The target is a LAGLIDADG endonuclease from Fusarium, or possibly one domain of it, and the binder is a 125-residue nanobody.

Target sequence: MSRDSTIGNNDEYDPRTTFIPCKLVEEKNKKALEEKLLSFFPGGVVMTRTVVGELYKIEGLVLKGSENFNLLKELQKLELVMEE

Starting nanobody: QVQLQESGGGLVQAGGSLRLSCAASGRTLSDGTMGWYRQAPGKEREFVATIFILGSTNYADSVKGRFTISRDNAKNTVYLQMNSLKPEDTAVYYCAASLVMYGGNPRGPEYYDYWGQGTQVTVSS

A model of the two together, with the target as the first chain:
Amino acid sequence: MSRDSTIGNNDEYDPRTTFIPCKLVEEKNKKALEEKLLSFFPGGVVMTRTVVGELYKIEGLVLKGSENFNLLKELQKLELVMEE
Amino acid sequence: QVQLQESGGGLVQAGGSLRLSCAASGRTLSDGTMGWYRQAPGKEREFVATIFILGSTNYADSVKGRFTISRDNAKNTVYLQMNSLKPEDTAVYYCAASLVMYGGNPRGPEYYDYWGQGTQVTVSS
């Protein structure tokens, strides 16, 4: 099983990109946030930090038809990311 | 592409300490997962430690409490502080990197795309 392989059959999932301002993530919550991201995206998640705008860019897979899923709102609900 | 360079290995007495460094070039370490592996002669490459992008860590049971992985994103460097060293820790230590974070604590080397050349650590009794 190669790292370059797609996870099994991906017909049920769509890629989703979420941007979160870095200032909304407090140091005390970083590890818990990271653990929650891994739980939301068990097949893997790519997280980068933009140079301009000071944003975390989070890329993962969500189930198709999950139009109402909003990663930022879920993380704010869990108090892992501050409200704007 | 990421290029990794380990340093800090050497000969040390049992009970001593060493700090390994892994410098990255070509891409910032803030973009991924970093890990340390080790390989003793005649053995398979063994997971030692992982650090994720926001600082979560995971350790092999054999090193927990003695080794600490840490990251300095400003220097594009990850460290392995090794304390209370034992002869059993003798190995070539490899730094590894992946741009993808995986849940469930996968420890296989297949989860890492980039590898350093290794640095020898020898712990004398």

The site lay where a target helix, carrying Lys30, Glu34 and Leu38, meets a strand that includes Gly44 to Met47. The nanobody's CDR2 sat against the helix, with residues 52 to 56 gathered around the target's Glu34, while CDR3 residues 100 to 102 ran along the strand. Numbering is sequential along each chain and follows no antibody scheme. Nothing was measured at the bench: every structure and every effect described here came from computational prediction.

## Round 1: M101K

M101K was predicted to bind less tightly than the starting design. Met101 had packed against the target's Glu34, Val45 and Met47 and shared a backbone hydrogen bond with Val45. The variant could not be placed reliably, but a charged amine probably suited this largely nonpolar spot poorly, even with a glutamate nearby.

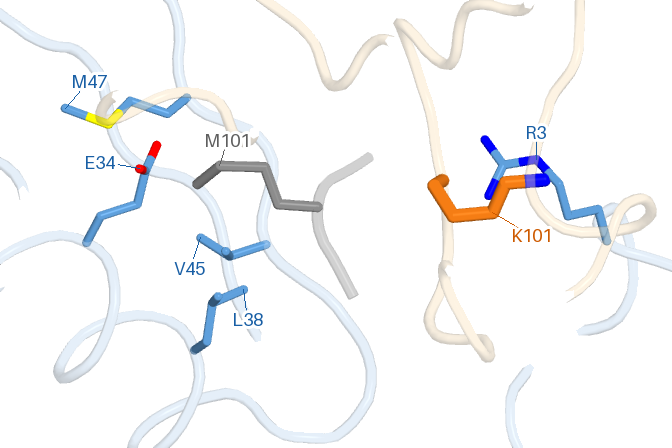
M101K overlaid on the earlier pose, with the old side chain gray, the new one orange, and target residues including Glu34, Val45 and Met47 blue. Each close-up shows one of several predicted models, with close polar atoms joined by dashes; the text counts only contacts that most of the models share.

## Round 2: F52K/G103I

F52K/G103I gave a worse binder in the prediction. Phe52 had rested on the target's Glu34 and Leu38, whereas Gly103 only grazed Leu38 and Pro42. No dependable pose emerged. Lost aromatic packing is a plausible cause, though the two mutations cannot be separated here.

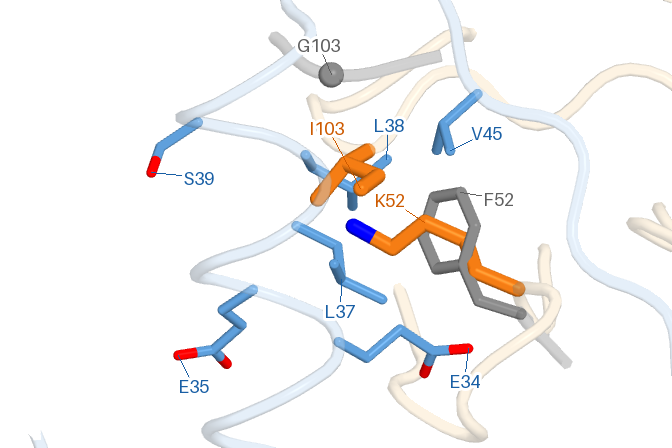
F52K/G103I overlaid on the earlier pose, near target residues Glu34, Leu37, Leu38 and Val45.

## Round 3: G55A

After G55A, computed affinity for the target fell. The backbone of Gly55 had hydrogen bonded to the target's Glu34, and the variant's position was uncertain. Glycine permits backbone angles that alanine disfavors, so even a methyl group may have distorted this turn.

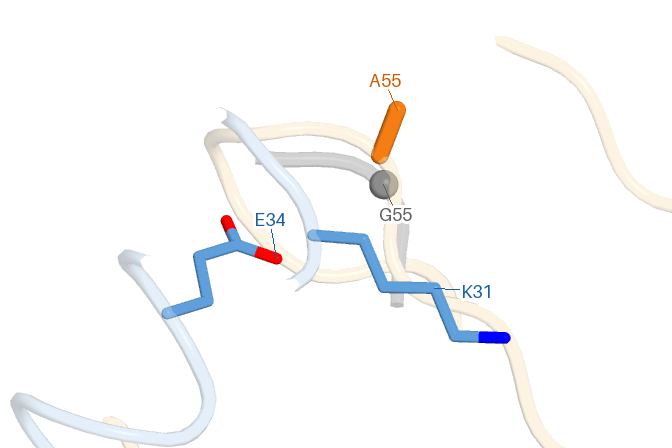
G55A beside the target's Lys31 and Glu34.

## Round 4: L54F

The predicted consequence of L54F was a large improvement in binding. Leu54 had touched the target's Lys30, Leu33, Glu34, Met47 and Tyr56. Phenylalanine kept all of these except Leu33, along with the backbone hydrogen bond to Glu34. Since it found no new partners, the gain presumably came from fit, with a broad ring filling the space between helix and strands better than leucine. This variant became the working design.

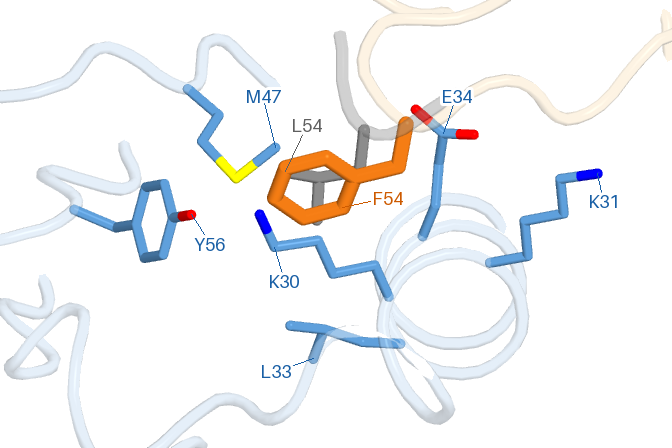
L54F among the target's Lys30, Leu33, Glu34, Met47 and Tyr56.

## Round 5: E110Y

With E110Y, the modelled nanobody appeared to bind far less tightly. In the working design, the backbone of CDR3's Glu110 hydrogen bonded to Arg3, near the target's N terminus. Tyrosine made no lasting contact and the pose shifted. Ser56 gained packing on the target's Glu34, but Val100 came off Gly44, and Met101 off Glu34 and Met47. The acidic side chain may have helped hold the loop near the arginine.

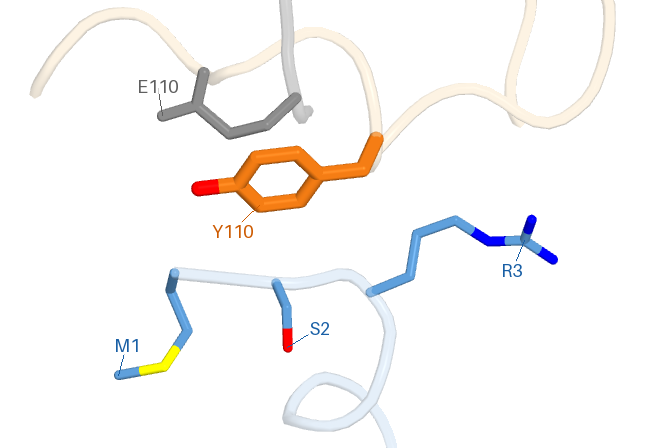
E110Y with the target's Met1, Ser2 and Arg3.

## Round 6: F54D

F54D was predicted to bind much more loosely than the working design. It removed the ring lying against the target's Lys30, Glu34, Met47 and Tyr56, and left no trustworthy pose. A short carboxylate would be expected to underfill that space and to repel Glu34.

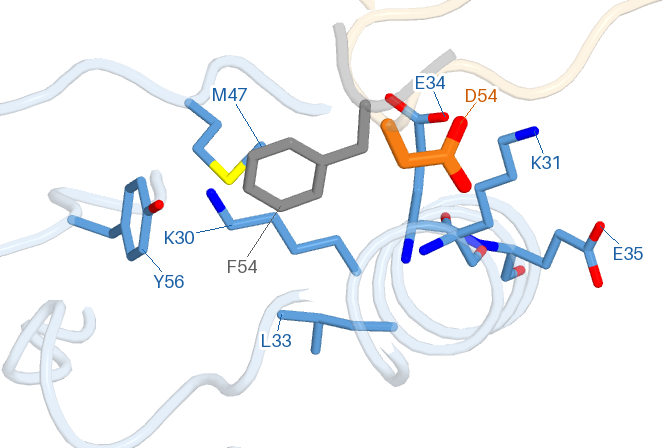
F54D overlaid on the earlier pose, among target residues Lys30, Glu34, Met47 and Tyr56.

## Round 7: Y111S

Y111S made for a poorer predicted binder. The backbone of Tyr111, in CDR3, had hydrogen bonded to the target's Arg3, while serine had no stable partner. As the nanobody shifted, Ser56 settled on the target's Glu34, but Met101 lost its backbone bond to Val45, Val100 left Gly44, and Tyr102 left Gly43. The ring may therefore have supported the shape of CDR3.

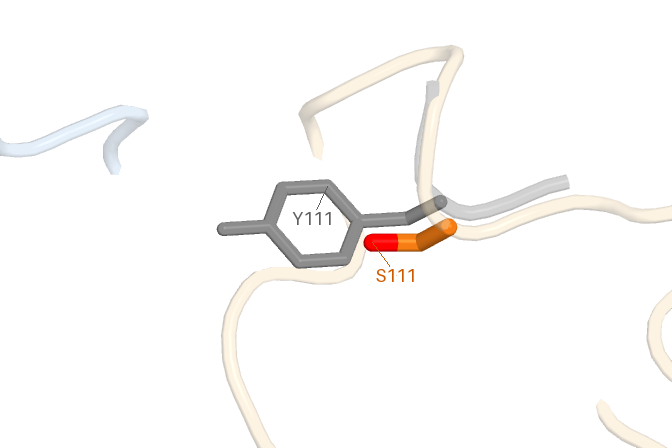
Y111S with the old binder overlaid on the new pose and no target residue near enough to draw.

## Round 8: M101S

Computed affinity dropped sharply with M101S. Where methionine had packed between helix and strand and paired with the backbone of the target's Val45, serine merely brushed Val45 and Val46. The pose moved, and although Ser56 gained packing on the target's Glu34, both Val100 and Tyr102 lost contacts. Taken with the lysine result, this suggested that the position needs both length and nonpolar character.

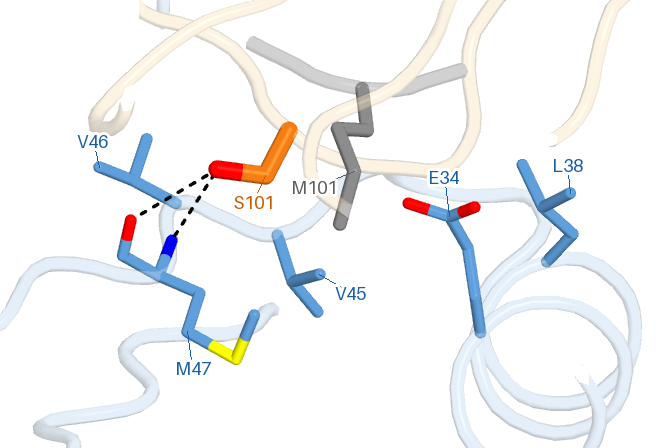
M101S near the target's Glu34, Val45, Val46 and Met47.

## Round 9: Y111T

For Y111T, the prediction was that binding weakened. As with serine, the backbone bond to the target's Arg3 disappeared and the pose shifted, bringing Ser56 against the target's Glu34. Val100 left the target's Gly44, and Met101 lost both its packing and its backbone bond with Val45. Threonine's extra methyl was apparently no substitute for a ring.

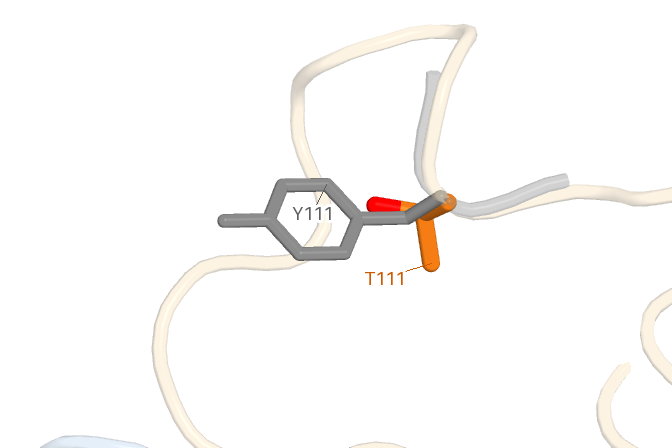
Y111T with the old binder superposed on the new pose and no target residue within drawing range.

## Round 10: Y102Q

With Y102Q, the nanobody was expected to hold the target far less tightly. In the working design, Tyr102 lay on the target's Gly43 and Gly44, and both packed against and hydrogen bonded to Arg3. Glutamine kept no consistent contact, and the nanobody adopted a different pose. Glycines leave the backbone exposed, a surface that a flat ring probably covers better than a flexible amide.

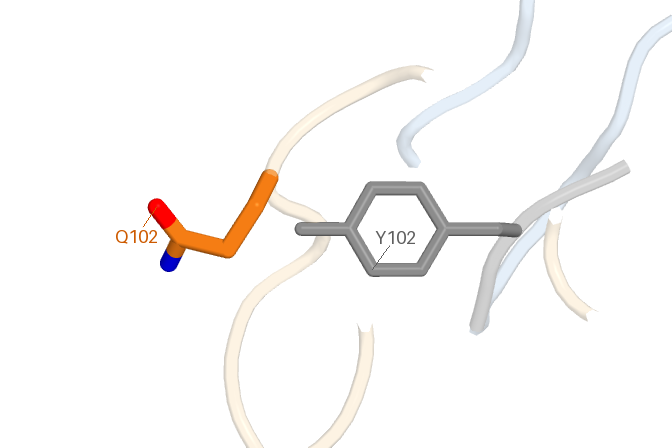
Y102Q with the old binder overlaid on the new pose and no target residue close enough to show.

## Round 11: F52N

F52N came out much looser than the working design in the calculation. Phe52 had covered the target's Leu38 and Glu34, and the variant had no convincing placement. This time position 52 changed alone, which supported the idea that this face of the helix prefers a large hydrophobic partner to a small polar one.

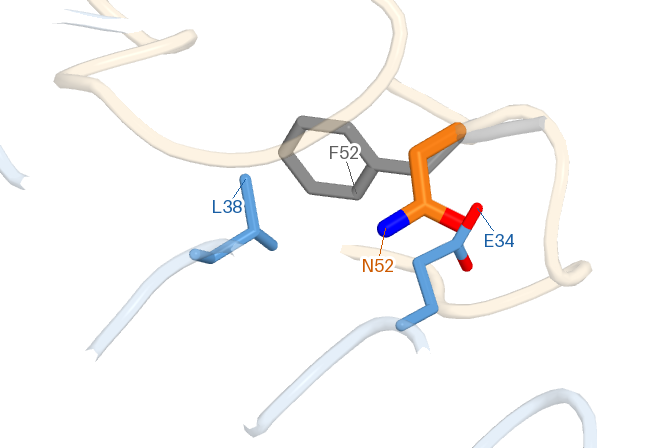
F52N overlaid on the earlier pose, beside the target's Glu34 and Leu38.

## Round 12: S56R

S56R yielded a far worse predicted binder. Ser56 had hydrogen bonded to the target's Glu34 through both backbone and hydroxyl. Arginine might seem a natural partner for glutamate, but no reliable complex was found. It was probably too long to reproduce serine's close bond within the turn.

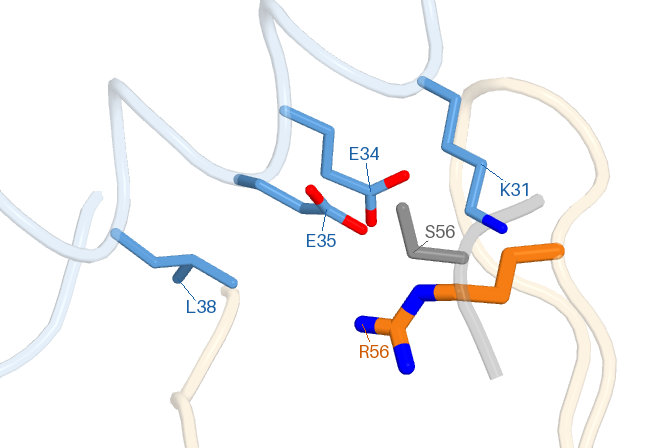
S56R near the target's Lys31, Glu34, Glu35 and Leu38.

## Round 13: P106Y/Y114E

Following P106Y/Y114E, computed affinity improved. Neither original CDR3 residue had touched the target steadily. Tyr106 now packed on the target's Pro42, a commonly favorable pairing of rings, while Glu114 still had no regular partner. Elsewhere, Glu110 gained packing on the target's Met1, and Asp113 on its Arg3. The tyrosine offers the more direct explanation, but neither mutation was tested alone. Both joined L54F in the working design.

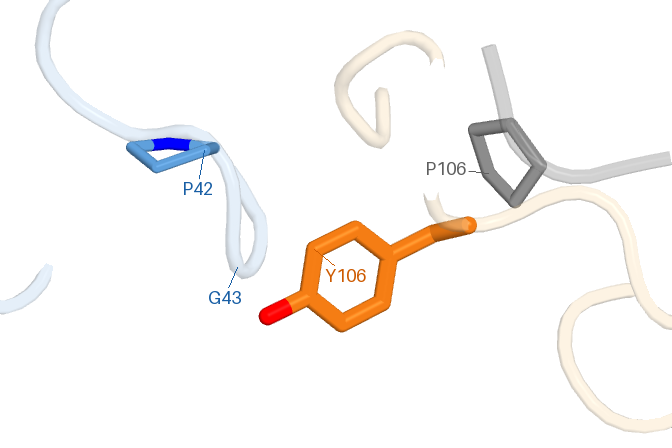
P106Y beside the target's Pro42 and Gly43.

## Round 14: Y102F

The modelled effect of Y102F was weaker binding. Tyr102 had covered the target's Gly43 and Gly44. In a shifted pose, phenylalanine instead met Glu34, Leu37, Leu38 and Met47 and formed a backbone bond with Met47. The binder's Met101 slid along the target strand toward Thr48 and Arg49, while Ile53 and Val100 each lost packing. The hydroxyl may have helped keep CDR3 in register, and the new contacts evidently did not compensate.

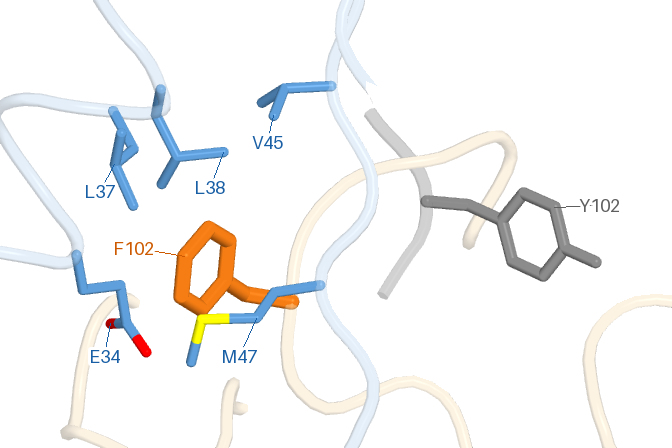
Y102F with the old binder overlaid on the new pose, near target residues Glu34, Leu37, Leu38 and Met47.

## Round 15: F54I/Y111F

With F54I/Y111F, the nanobody was predicted to bind far less tightly. Phe54 had nestled against the target's Lys30, Glu34, Met47 and Tyr56, whereas Tyr111 by now only skimmed Arg3. The variant could not be positioned with confidence. Branched isoleucine may have filled the ring's place poorly, although the missing hydroxyl at 111 could also have contributed.

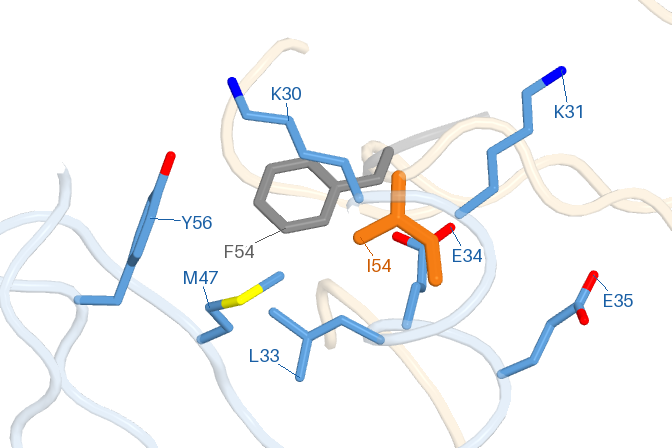
F54I overlaid on the earlier pose, among target residues Lys30, Glu34, Met47 and Tyr56.

## Round 16: I53K/V100F

I53K/V100F was computed to be much weaker than the working design. Ile53 had packed on the target's Met47 and bonded through its backbone to Glu34, while Val100 fitted against the target's Ile7, Gly44 and Val46. Without a credible pose, the cause remained open: a charge beside methionine, an oversized ring against the strand, or both.

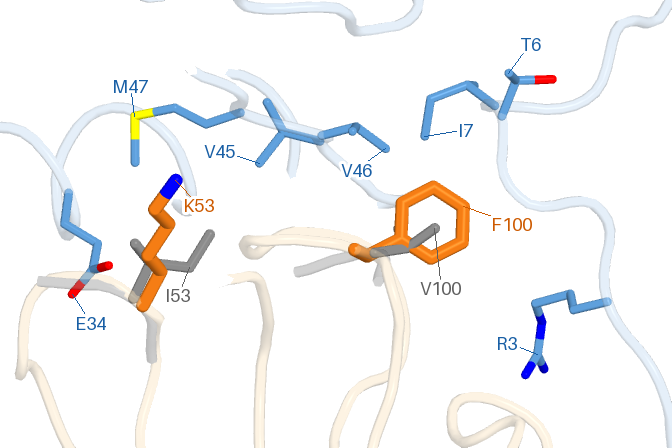
I53K/V100F overlaid on the earlier pose, with target residues including Ile7, Glu34, Val46 and Met47.

## Round 17: Y111T

Y111T, now on the background containing P106Y/Y114E, gave a much worse predicted binder. Tyrosine's contact with the target's Arg3 had been marginal, and threonine made no steady contact. Yet the pose shifted, separating Tyr106, Glu110 and Asp113 from the target's Pro42, Met1 and Arg3, respectively. These were the contacts gained in round 13, which again pointed to Tyr111 as a support for the loop.

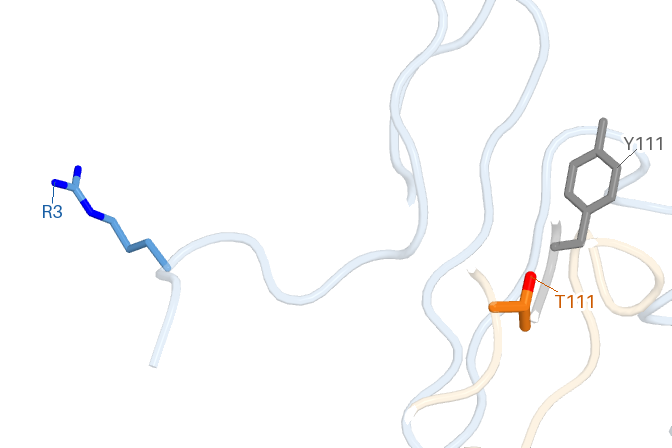
Y111T near the target's Arg3.

## Round 18: Y111Q/D113V

Predicted affinity fell steeply with Y111Q/D113V. Asp113 had packed against the target's Arg3 and Tyr111 had lightly touched it, but neither replacement held a contact. In the shifted pose, Val100, Tyr106 and Glu110 lost their packing on the target's Gly44, Pro42 and Met1, respectively. Weaker loop support and the loss of a negative charge beside arginine may both have mattered.

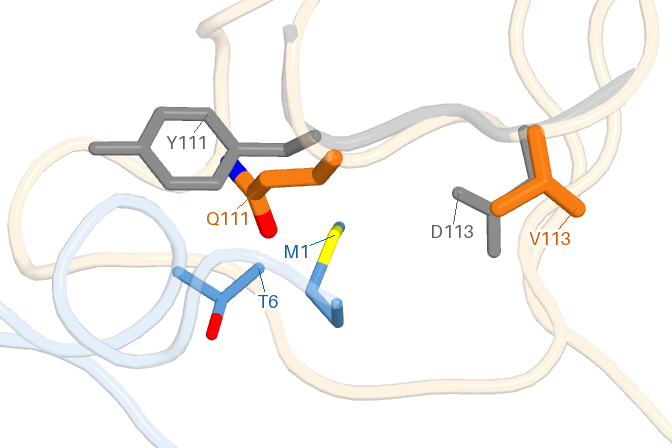
Y111Q/D113V with the old binder overlaid on the new pose, near the target's Met1 and Thr6.

## The best design and what the target favors

The best design of the series carried L54F/P106Y/Y114E. It was predicted to bind far better than the start, with moderate confidence in the modelled interface.

Final nanobody: QVQLQESGGGLVQAGGSLRLSCAASGRTLSDGTMGWYRQAPGKEREFVATIFIFGSTNYADSVKGRFTISRDNAKNTVYLQMNSLKPEDTAVYYCAASLVMYGGNYRGPEYYDEWGQGTQVTVSS

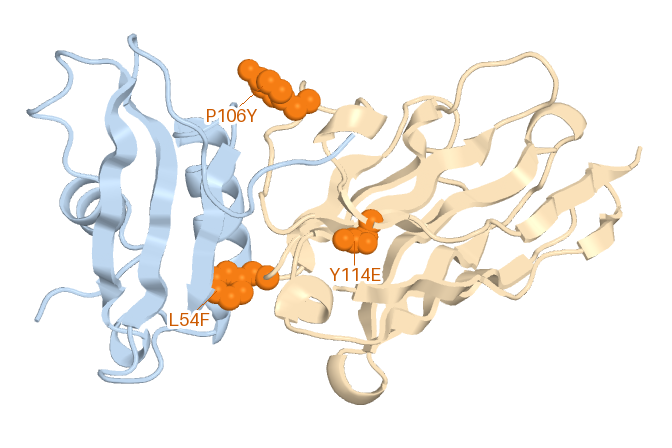
The whole final complex, with the target pale blue, the binder pale orange, and side chains that differ from the start as orange spheres.

On the helix, the predictions favor a compact CDR2 turn that surrounds the target's Glu34 with hydrogen bonds, using glycine at 55 and serine at 56. They favor hydrophobic side chains around that polar center: Phe52 on the target's Leu38, Ile53 on its Met47, and especially Phe54 between its Lys30, Met47 and Tyr56.

Along the strand, they favor a small nonpolar Val100, a long uncharged Met101 paired with the backbone of the target's Val45, and Tyr102, hydroxyl included, over the target's Gly43 and Gly44. The preferred CDR3 also sets Tyr106 on the target's Pro42, keeps acidic Glu110 and Asp113 near its Arg3, and retains Tyr111 despite little direct contact. The preferences at 53, 100, 106 and 113 are less certain because they rest on paired mutations.

The predictions argue against charged or small polar residues at 52, 54 and 101, added bulk at 55 and 56, and smaller polar replacements for the tyrosine that appears to brace CDR3 at 111.